# Reshaping a helical minibinder for a Clostridium integrase

The starting design was an 89-residue minibinder with four helices, and it had no well-defined seat on its target, a site-specific integrase from Clostridium. All structures and changes in binding described here came from computation, not experiment.

The target sequence, possibly a single domain of the enzyme: MNDKWNFEMDEKTLNIYRNLSNQIDKVFIHTRQGSIKTRHRYEDGMNHFAKFLAETFKKQNLNKIENKHLQSYVEQMQESGYSKSYITTNLSAIRYFIDVKGGDSKRLSTNKELGIEHRTKEDRIGCNKA

The starting binder: SLEEFFRELERRVRRIKNEELREDLRFGLRIYKKELEFAEENGNEDEIEFLLDDMLDFLEEQERETRDPEDRRLVREMIEIVLRFWESQ

The two are predicted to dock like this:
Amino acid sequence: MNDKWNFEMDEKTLNIYRNLSNQIDKVFIHTRQGSIKTRHRYEDGMNHFAKFLAETFKKQNLNKIENKHLQSYVEQMQESGYSKSYITTNLSAIRYFIDVKGGDSKRLSTNKELGIEHRTKEDRIGCNKA
Amino acid sequence: SLEEFFRELERRVRRIKNEELREDLRFGLRIYKKELEFAEENGNEDEIEFLLDDMLDFLEEQERETRDPEDRRLVREMIEIVLRFWESQ
């Protein structure tokens, strides 16, 4: 794990993050080995979210995340200058994780409710016609 | 229809030569299919549009990263399928 925060996290936060990372590993251990880039990106997105949860909320269980955690996460990523695509992919990873663990991802806010904008139909269709 | 939409996308995925790209596309499409089916079932048109936009971002990234011209063309065809489906909505 490339984690530039390891040397700056206190021991309690690091232990929480490791516990969350173990929860993530259990979901992704059953994926096909090695070659599936999108699955690895989802795992990376989940670990990015886990660092946020550990630092900001000291959250110990990924199945108990609430919309306030998502809203705060999106706001932090927007403030940090992450692209819309990175943010929405990480949110898709979170929803995927919840569903795989037997939860209900539909209880979580939609991208629109979280304040994420998408390109309009007209912009997307006109842009690709050229 | 949503079922026909994903059938057309899967026809292109089957022709992808690079196994890694093919499996990445299959994984991504499985996620989007589940989410789109739920959004359609609930009549959530805003979520459908967000998902289609996300699909385009996903496919465009795959297109940019694909070196084989034939595979790249197939991904471009998938992009066009999404755009046509979105236009019909």

Each step swapped one or more binder residues in the working design, the best version found up to that point.

## Step 1: Glu49 to Pro

With proline in place of Glu49, the predicted interface was about as stable as before. Proline usually strains a helix, here helix 3, but neither version docked convincingly, so there were no contacts to compare. The swap was not kept.

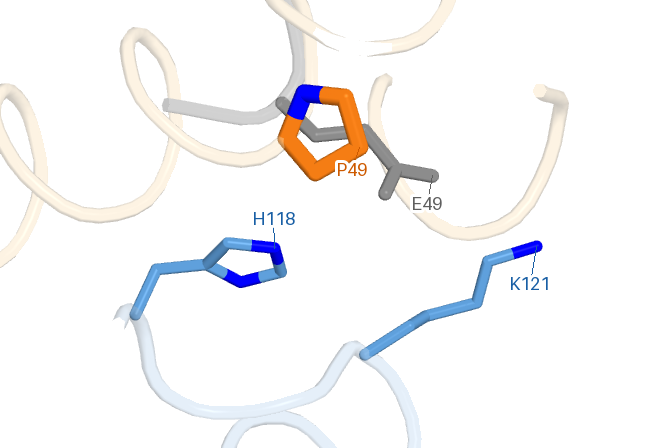
Binder Glu49 (old side chain, gray) and its proline replacement (new, orange), with target His118 and Lys121 in blue. The close-ups each come from a single predicted structure, whose polar contacts are dashed; some don't hold up in repeat predictions, and the text doesn't count them.

## Step 2: Asp57 to Trp

Tryptophan in place of Asp57 was expected to lower affinity for the target. A small acid on helix 3 became a bulky aromatic, but with neither version reliably placed, contacts could not explain the decline. The aspartate stayed.

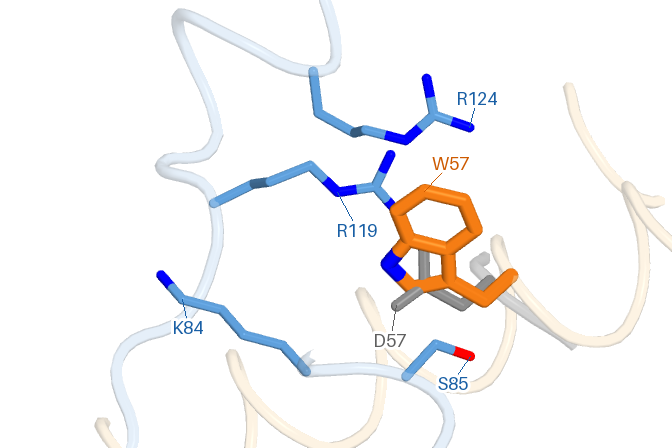
Tryptophan in place of Asp57, with target Lys84, Ser85, Arg119 and Arg124.

## Step 3: Phe50 to Ser, Glu87 to Ala

The mutant with serine in place of Phe50 and alanine in place of Glu87 was predicted to be affinity-enhancing, and it became the working design. The binder now took up a definite position. Its Ser50, on helix 3, rested against target His118, while Ala87, on helix 4, grazed target Lys121 and Ile125. Removing the large ring may have let helix 3 approach, though neither swap was tested alone.

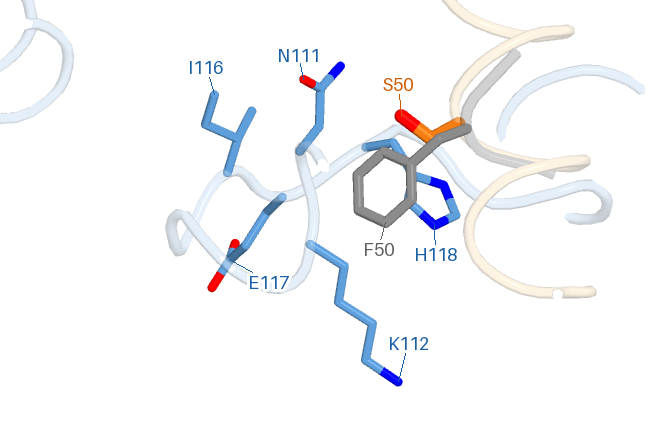
Serine in place of Phe50, with target Asn111, Lys112 and His118.

## Step 4: Glu49 to Arg, Asp53 to Glu

Arginine in place of Glu49, with glutamate in place of Asp53, appeared highly detrimental to modelled binding. On helix 3, Glu49 had only brushed target His118 and Lys121. Asp53 had done much more, forming salt bridges with target Lys84 and Arg124, lying against His118 and hydrogen-bonding to the backbone of Arg119. The variant had no settled placement. A longer acid may have fitted this network poorly, or the added positive charge may have been repelled.

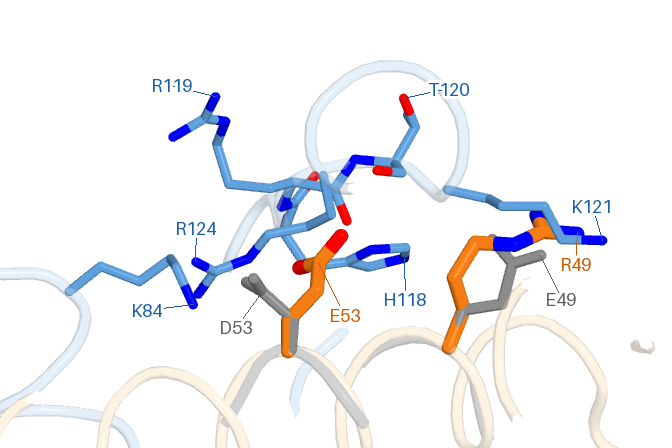
Arginine in place of Glu49 and glutamate in place of Asp53, overlaid on the earlier pose, with target Lys84, His118, Arg119 and Lys121.

## Step 5: Phe58 to Gly, Glu65 to Asp

Once glycine stood in place of Phe58 and aspartate in place of Glu65, the design became a far weaker predicted binder, with no clear docking position. Phe58 had lightly touched target Tyr42, and Glu65 had no lasting partner. Such sparse contacts explained little; glycine may instead have loosened helix 3 or hollowed the binder's core.

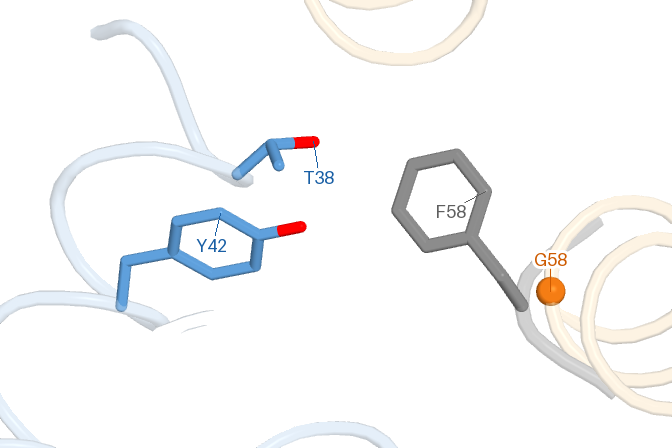
Glycine in place of Phe58, with target Thr38 and Tyr42.

## Step 6: Phe27 to Tyr, Asp54 to Glu

The modelled interface was much less stable with tyrosine in place of Phe27 and glutamate in place of Asp54. Phe27, on helix 2, had nestled against target Arg39, Tyr42 and Tyr96. Asp54, on helix 3, had paired with target Lys84 and touched Thr88. The swaps added only a hydroxyl and a methylene, yet the binder lost its defined seat, suggesting that at least one site had little room to spare.

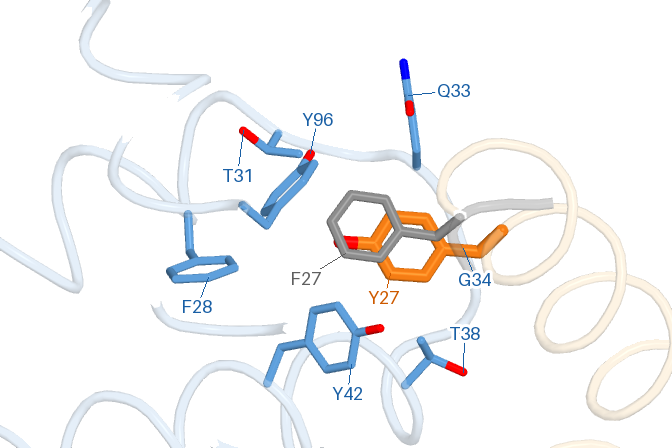
Tyrosine in place of Phe27, with target Thr38, Tyr42 and Tyr96.

## Step 7: Met78 to Leu

Leucine in place of Met78 was expected to raise affinity, and it was carried into the working design. Neither side chain at this helix 4 position made steady contact with the target, so the benefit was presumably indirect. Leucine is less flexible than methionine and may have firmed up the helical bundle.

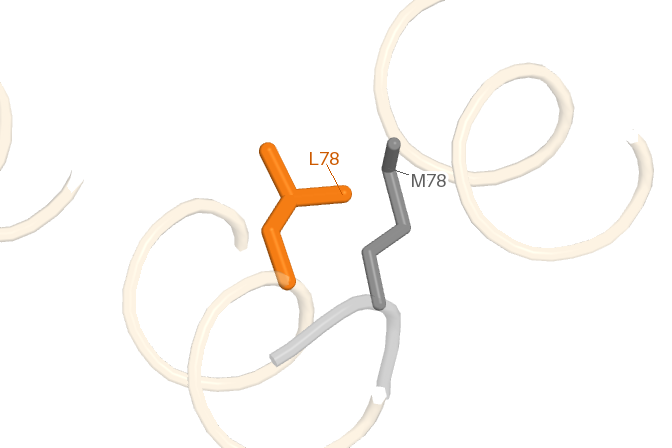
Leucine in place of Met78, with no target residue near enough to show.

## Step 8: Lys34 to His, Asp57 to Arg

Histidine in place of Lys34, together with arginine in place of Asp57, was classed by prediction as strongly affinity-reducing. Lys34, on helix 2, had formed a salt bridge with target Asp99, and Asp57 had bridged to target Lys84, Arg119 and Arg124. Histidine is mostly uncharged, and arginine would face a cluster of like charges. Either could explain why the variant no longer docked reliably.

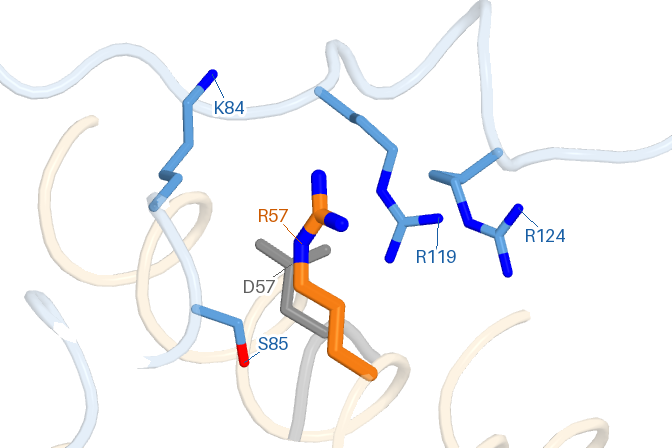
Arginine in place of Asp57, with target Lys84, Ser85, Arg119 and Arg124.

## Step 9: Glu20 to Lys, Asp24 to Glu, Leu56 to Pro, Ala87 to Asp

Lysine in place of Glu20, glutamate in place of Asp24, proline in place of Leu56 and aspartate in place of Ala87 appeared severely harmful to computed binding. On helix 2, Glu20 had skimmed target Thr38 and Arg39, and Asp24 had met target Arg41. Leu56 had leaned on target Arg124, and Ala87 on target Ile125. The variant's position was uncertain. Proline within helix 3 was a natural suspect, but its effect could not be separated from the others.

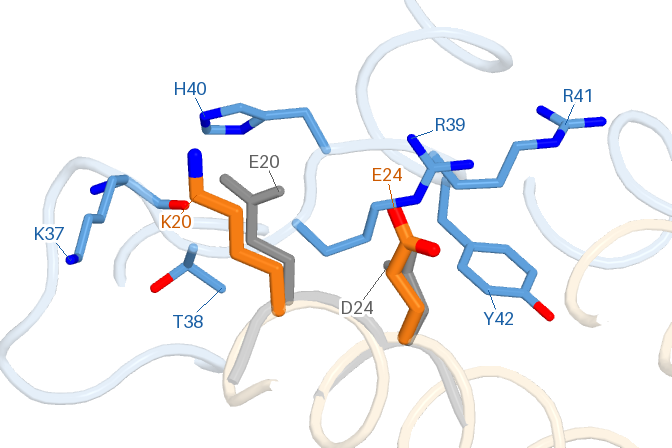
Lysine in place of Glu20 and glutamate in place of Asp24, overlaid on the earlier pose, with target Thr38, Arg39 and Arg41.

## Step 10: Leu83 to Lys

With lysine in place of Leu83, the design was predicted to become a much weaker binder. Leu83, on helix 4, had made only glancing contact with target Arg124 and Ile125, yet the variant found no dependable seat. A positive charge near that arginine, or poorer hydrophobic packing within the binder, may have been responsible.

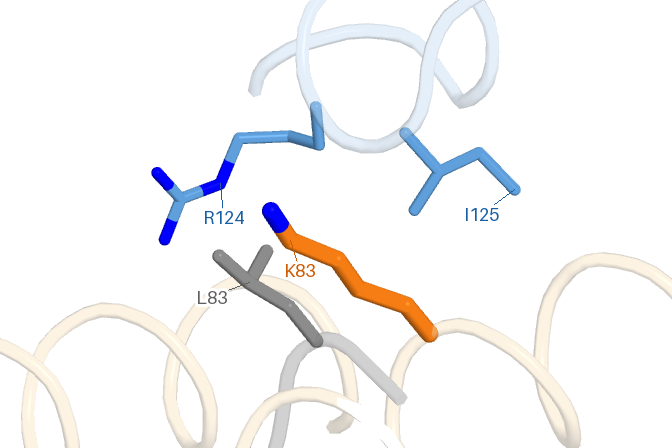
Lysine in place of Leu83, with target Arg124 and Ile125.

## Step 11: Asp46 to Glu

The computed interface was less stable with glutamate in place of Asp46. The longer acid on helix 3 lay against target Lys112, which aspartate had scarcely reached, but the whole binder shifted. Its Phe27 left target Phe28 and Thr31 for Thr38, its Phe58 lost target Tyr42, and its Glu47 gained target Thr110. A closer local contact seemed to have come at a cost elsewhere.

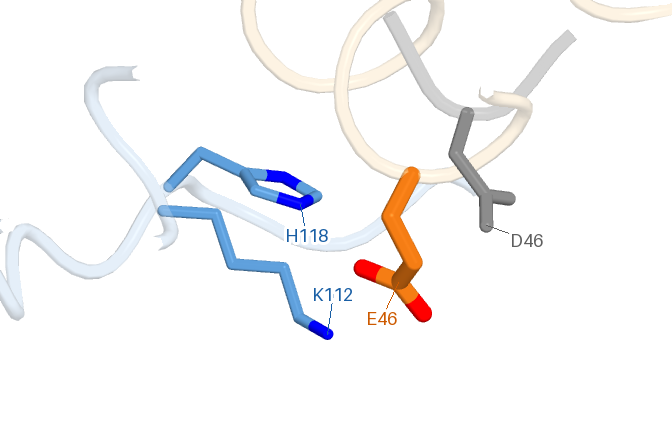
Glutamate in place of Asp46, with target Lys112 and His118.

## Step 12: Glu35 to Phe, Leu56 to Ile

Phenylalanine in place of Glu35 and isoleucine in place of Leu56 were expected to lower affinity sharply. Glu35, on helix 2, had formed a salt bridge with target Lys106, despite the like charge of Asp99 nearby. The new ring lay on target Ser92 and Arg95 instead. Ile56 still met target Arg124, but binder Asp57 lost target Ser85. The missing salt bridge, or isoleucine's lower helix propensity, may have outweighed the new packing.

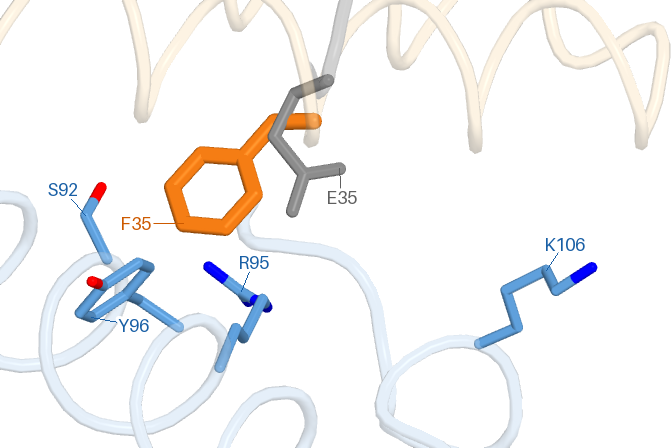
Phenylalanine in place of Glu35, with target Ser92, Arg95, Tyr96 and Lys106.

## Step 13: Phe27 to His, Asp57 to Gln

The mutant with histidine in place of Phe27 and glutamine in place of Asp57 was computed to be strongly affinity-reducing, and it could not be placed with confidence. In the working design, Phe27 sat among target Phe28, Thr31, Tyr42 and Tyr96, a largely aromatic patch probably less suited to a small polar ring. Glutamine also removed the charge with which Asp57 had held target Lys84, Arg119 and Arg124.

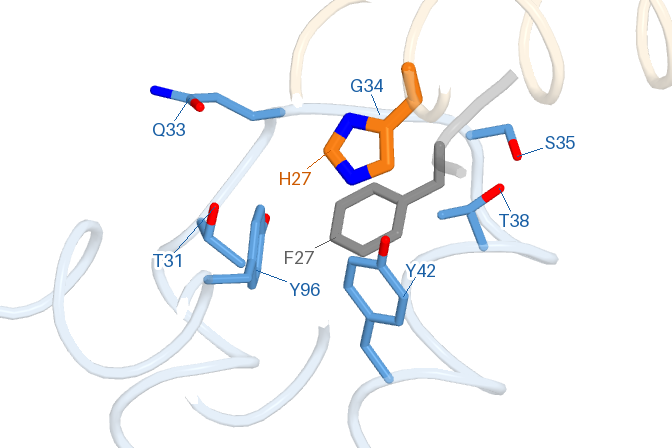
Histidine in place of Phe27, with target Thr31, Tyr42 and Tyr96.

## Step 14: Asp53 to Arg, Asp57 to Tyr

Arginine in place of Asp53 and tyrosine in place of Asp57 appeared very damaging to predicted binding. The two aspartates, one helical turn apart, had both formed salt bridges with target Lys84, Arg119 and Arg124. Reversing one charge and erasing the other, both with bulkier side chains, probably spoiled the match to this basic patch. No clear binding mode remained.

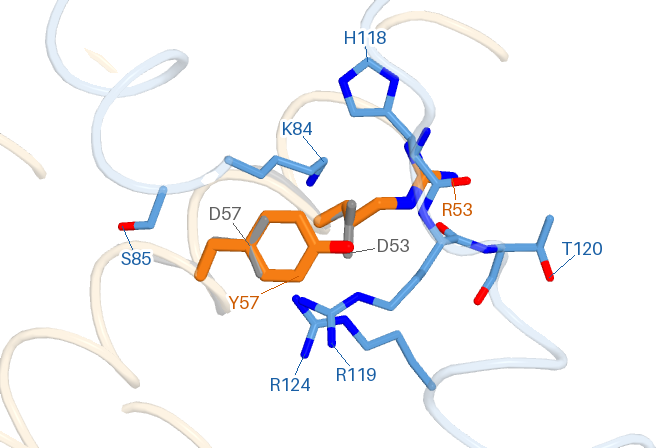
Arginine in place of Asp53 and tyrosine in place of Asp57, overlaid on the earlier pose, with target Lys84, Arg119 and Arg124.

## Step 15: Asp57 to Glu

Once glutamate was introduced in place of Asp57, the design became a far weaker binder in the prediction and lacked a settled orientation. Asp57 had touched target Ser85 while pairing with Lys84, Arg119 and Arg124. Since the charge was unchanged, the extra length seemed to be the difficulty, at least in this working design.

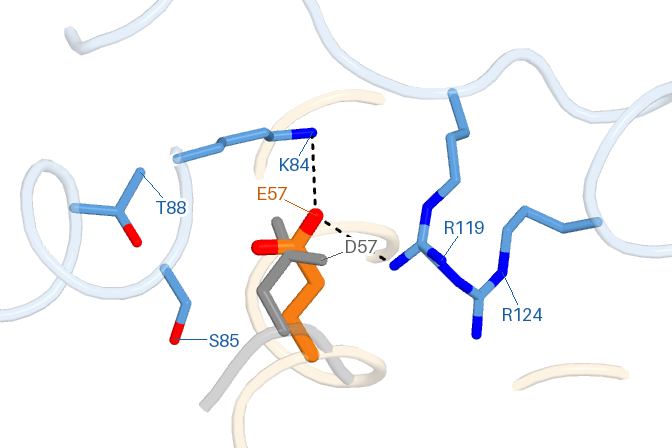
Glutamate in place of Asp57, with target Lys84, Ser85, Thr88, Arg119 and Arg124.

## Step 16: Glu23 to Ala, Ile31 to Met, Phe38 to Asp, Asp57 to Glu

With alanine in place of Glu23, methionine in place of Ile31, aspartate in place of Phe38 and glutamate in place of Asp57, the predicted interface was far more stable. All four swaps entered the working design.

On helix 2, Ala23 fitted against target Gly34, whereas Glu23 had lacked a steady partner. Met31 kept isoleucine's contacts with target Tyr42 and Tyr96, and Asp38 lay against target Lys106 as phenylalanine had, now with a complementary charge. Glu57 retained the salt bridges to target Lys84 and Arg119 but gave up Arg124.

The binder also moved. Its Glu20 and Asp24 reached target Ser35, the latter through hydrogen bonds, while Phe27 left target Phe28 and Thr31, and Asp54 left target Thr88. Because Glu57 alone had been strongly unfavorable, the helix 2 swaps evidently changed its setting, perhaps by allowing a position that accommodated the longer acid. No single swap could be credited.

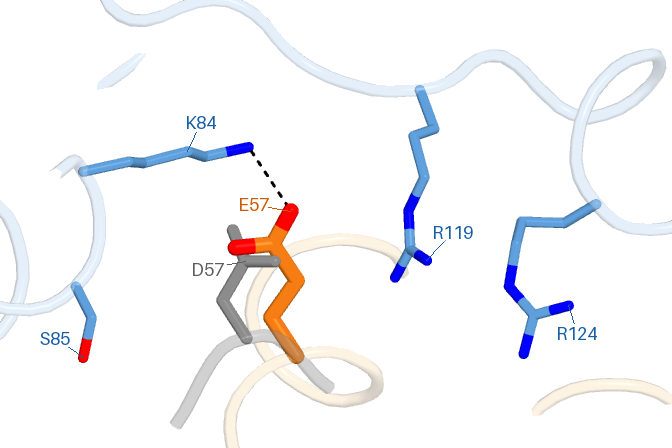
Glutamate in place of Asp57, with target Lys84, Ser85, Arg119 and Arg124.

## Step 17: Asp46 to Glu, Asp54 to Thr

Glutamate in place of Asp46 and threonine in place of Asp54 were expected to reduce affinity greatly. In the shifted complex, Asp54 had hydrogen-bonded to target Asn111 and His118, whereas threonine merely grazed Asn111. Position 46 stayed against target Lys112, but binder Ser50 lost that partner. Gains elsewhere, including a salt bridge from binder Glu35 to target Arg95, apparently did not compensate.

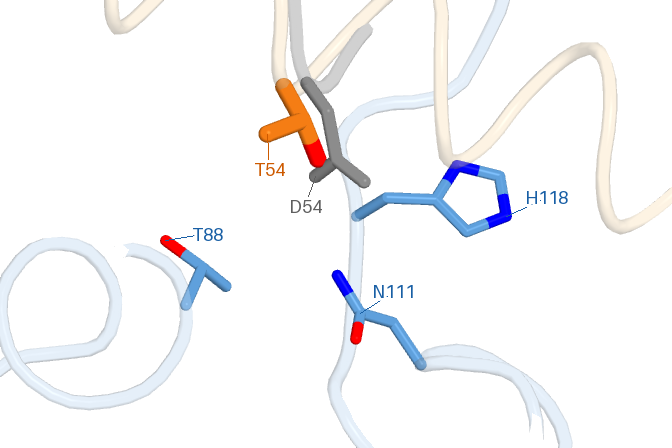
Threonine in place of Asp54, with target Thr88, Asn111 and His118.

## Step 18: Arg30 to Leu, Glu47 to Arg, Leu56 to Glu, Glu61 to Asp

The mutant carrying leucine in place of Arg30, arginine in place of Glu47, glutamate in place of Leu56 and aspartate in place of Glu61 was predicted to be strongly affinity-reducing. Leu30 could not keep arginine's hydrogen bond to target Gln33. Arg47 bonded to the backbone of target Leu108 instead of to Thr110, Glu56 traded packing against target Arg124 for a salt bridge with Arg119, and Asp61 preserved the bond to target Ser85. Binder Ser50 and Trp86 also lost contacts, suggesting that the disturbance spread beyond the swapped sites.

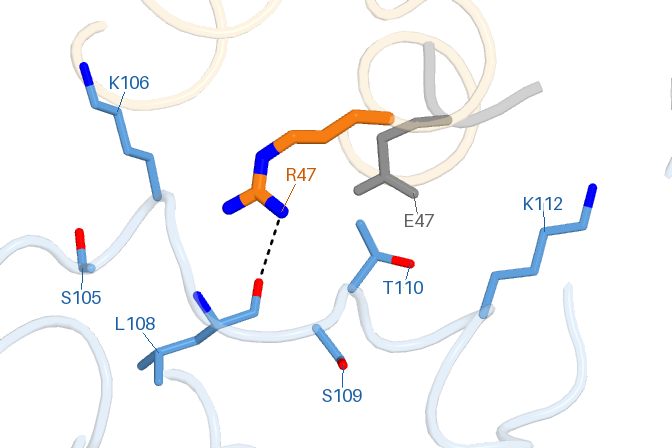
Arginine in place of Glu47, with target Leu108, Thr110 and Lys112.

## Step 19: Glu8 to Arg, Glu49 to Asp, Ser50 to Val, Asp54 to Glu

Arginine in place of Glu8, aspartate in place of Glu49, valine in place of Ser50 and glutamate in place of Asp54 appeared highly detrimental to predicted binding. Position 8, on helix 1, had no steady target contact either way, and position 49 lost only a faint touch on target Lys121. Val50 and Glu54 kept their predecessors' partners, yet the salt bridge from binder Lys34 to target Asp99 disappeared, as did the hydrogen bond from binder Glu47 to target Thr110. Extra bulk beside target His118 may have disturbed the wider fit.

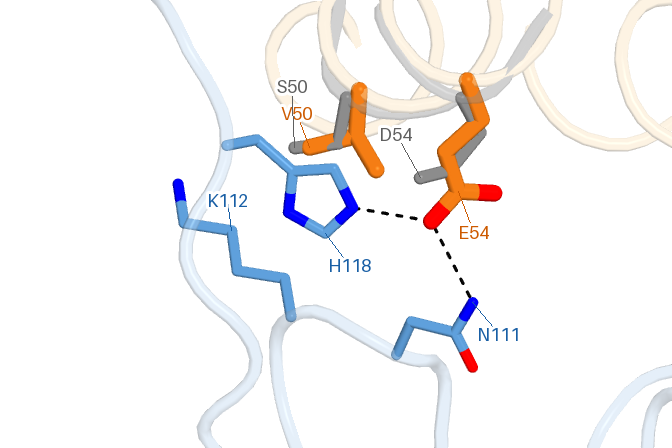
Valine in place of Ser50 and glutamate in place of Asp54, with target Asn111, Lys112 and His118.

## The resulting design

The best design overall came from step 16. It carried Ala23, Met31, Asp38, Ser50, Glu57, Leu78 and Ala87, had a confidently modelled interface, and was predicted to bind far better than the starting design.

Its sequence: SLEEFFRELERRVRRIKNEELRADLRFGLRMYKKELEDAEENGNEDEIESLLDDMLEFLEEQERETRDPEDRRLVRELIEIVLRFWASQ

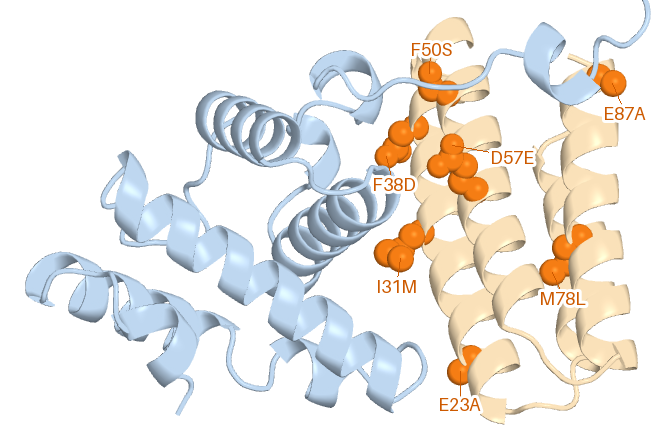
The whole final complex, with the target pale blue, the binder pale orange and side chains that differ from the start as orange spheres.

## What the target wanted from a binder

The predictions favored an acidic face on helix 3. Binder Asp53, Glu57 and Glu60 met the basic cluster of target Lys84, Arg119 and Arg124, while the compact Ser50 and Asp54 fitted beside target His118. Length seemed to matter along with charge: every variant that lengthened the acid at position 46, 53 or 54 fared worse, and glutamate at 57 was favored only alongside the helix 2 swaps.

On helix 2, the preferred arrangement set hydrophobic Phe27 and Met31 against target Tyr42 and Tyr96, and a small residue at 23 against target Gly34. Polar pairs flanked this patch, with binder Asp24, Arg30, Lys34 and Asp38 meeting target Ser35, Gln33, Asp99 and Lys106, respectively. Nonpolar Leu56, Leu83 and Trp86 of the binder covered the region of target Arg124 and Ile125, and leucine was favored at 78, away from the interface.

The predictions disfavored variants with positive or aromatic side chains at 53 or 57, more polar rings at 27, lysine at 83, or helix breakers at 56 and 58, although many of these swaps were tested only in combination. They also gave no reward for new contacts gained while the overall fit was being lost.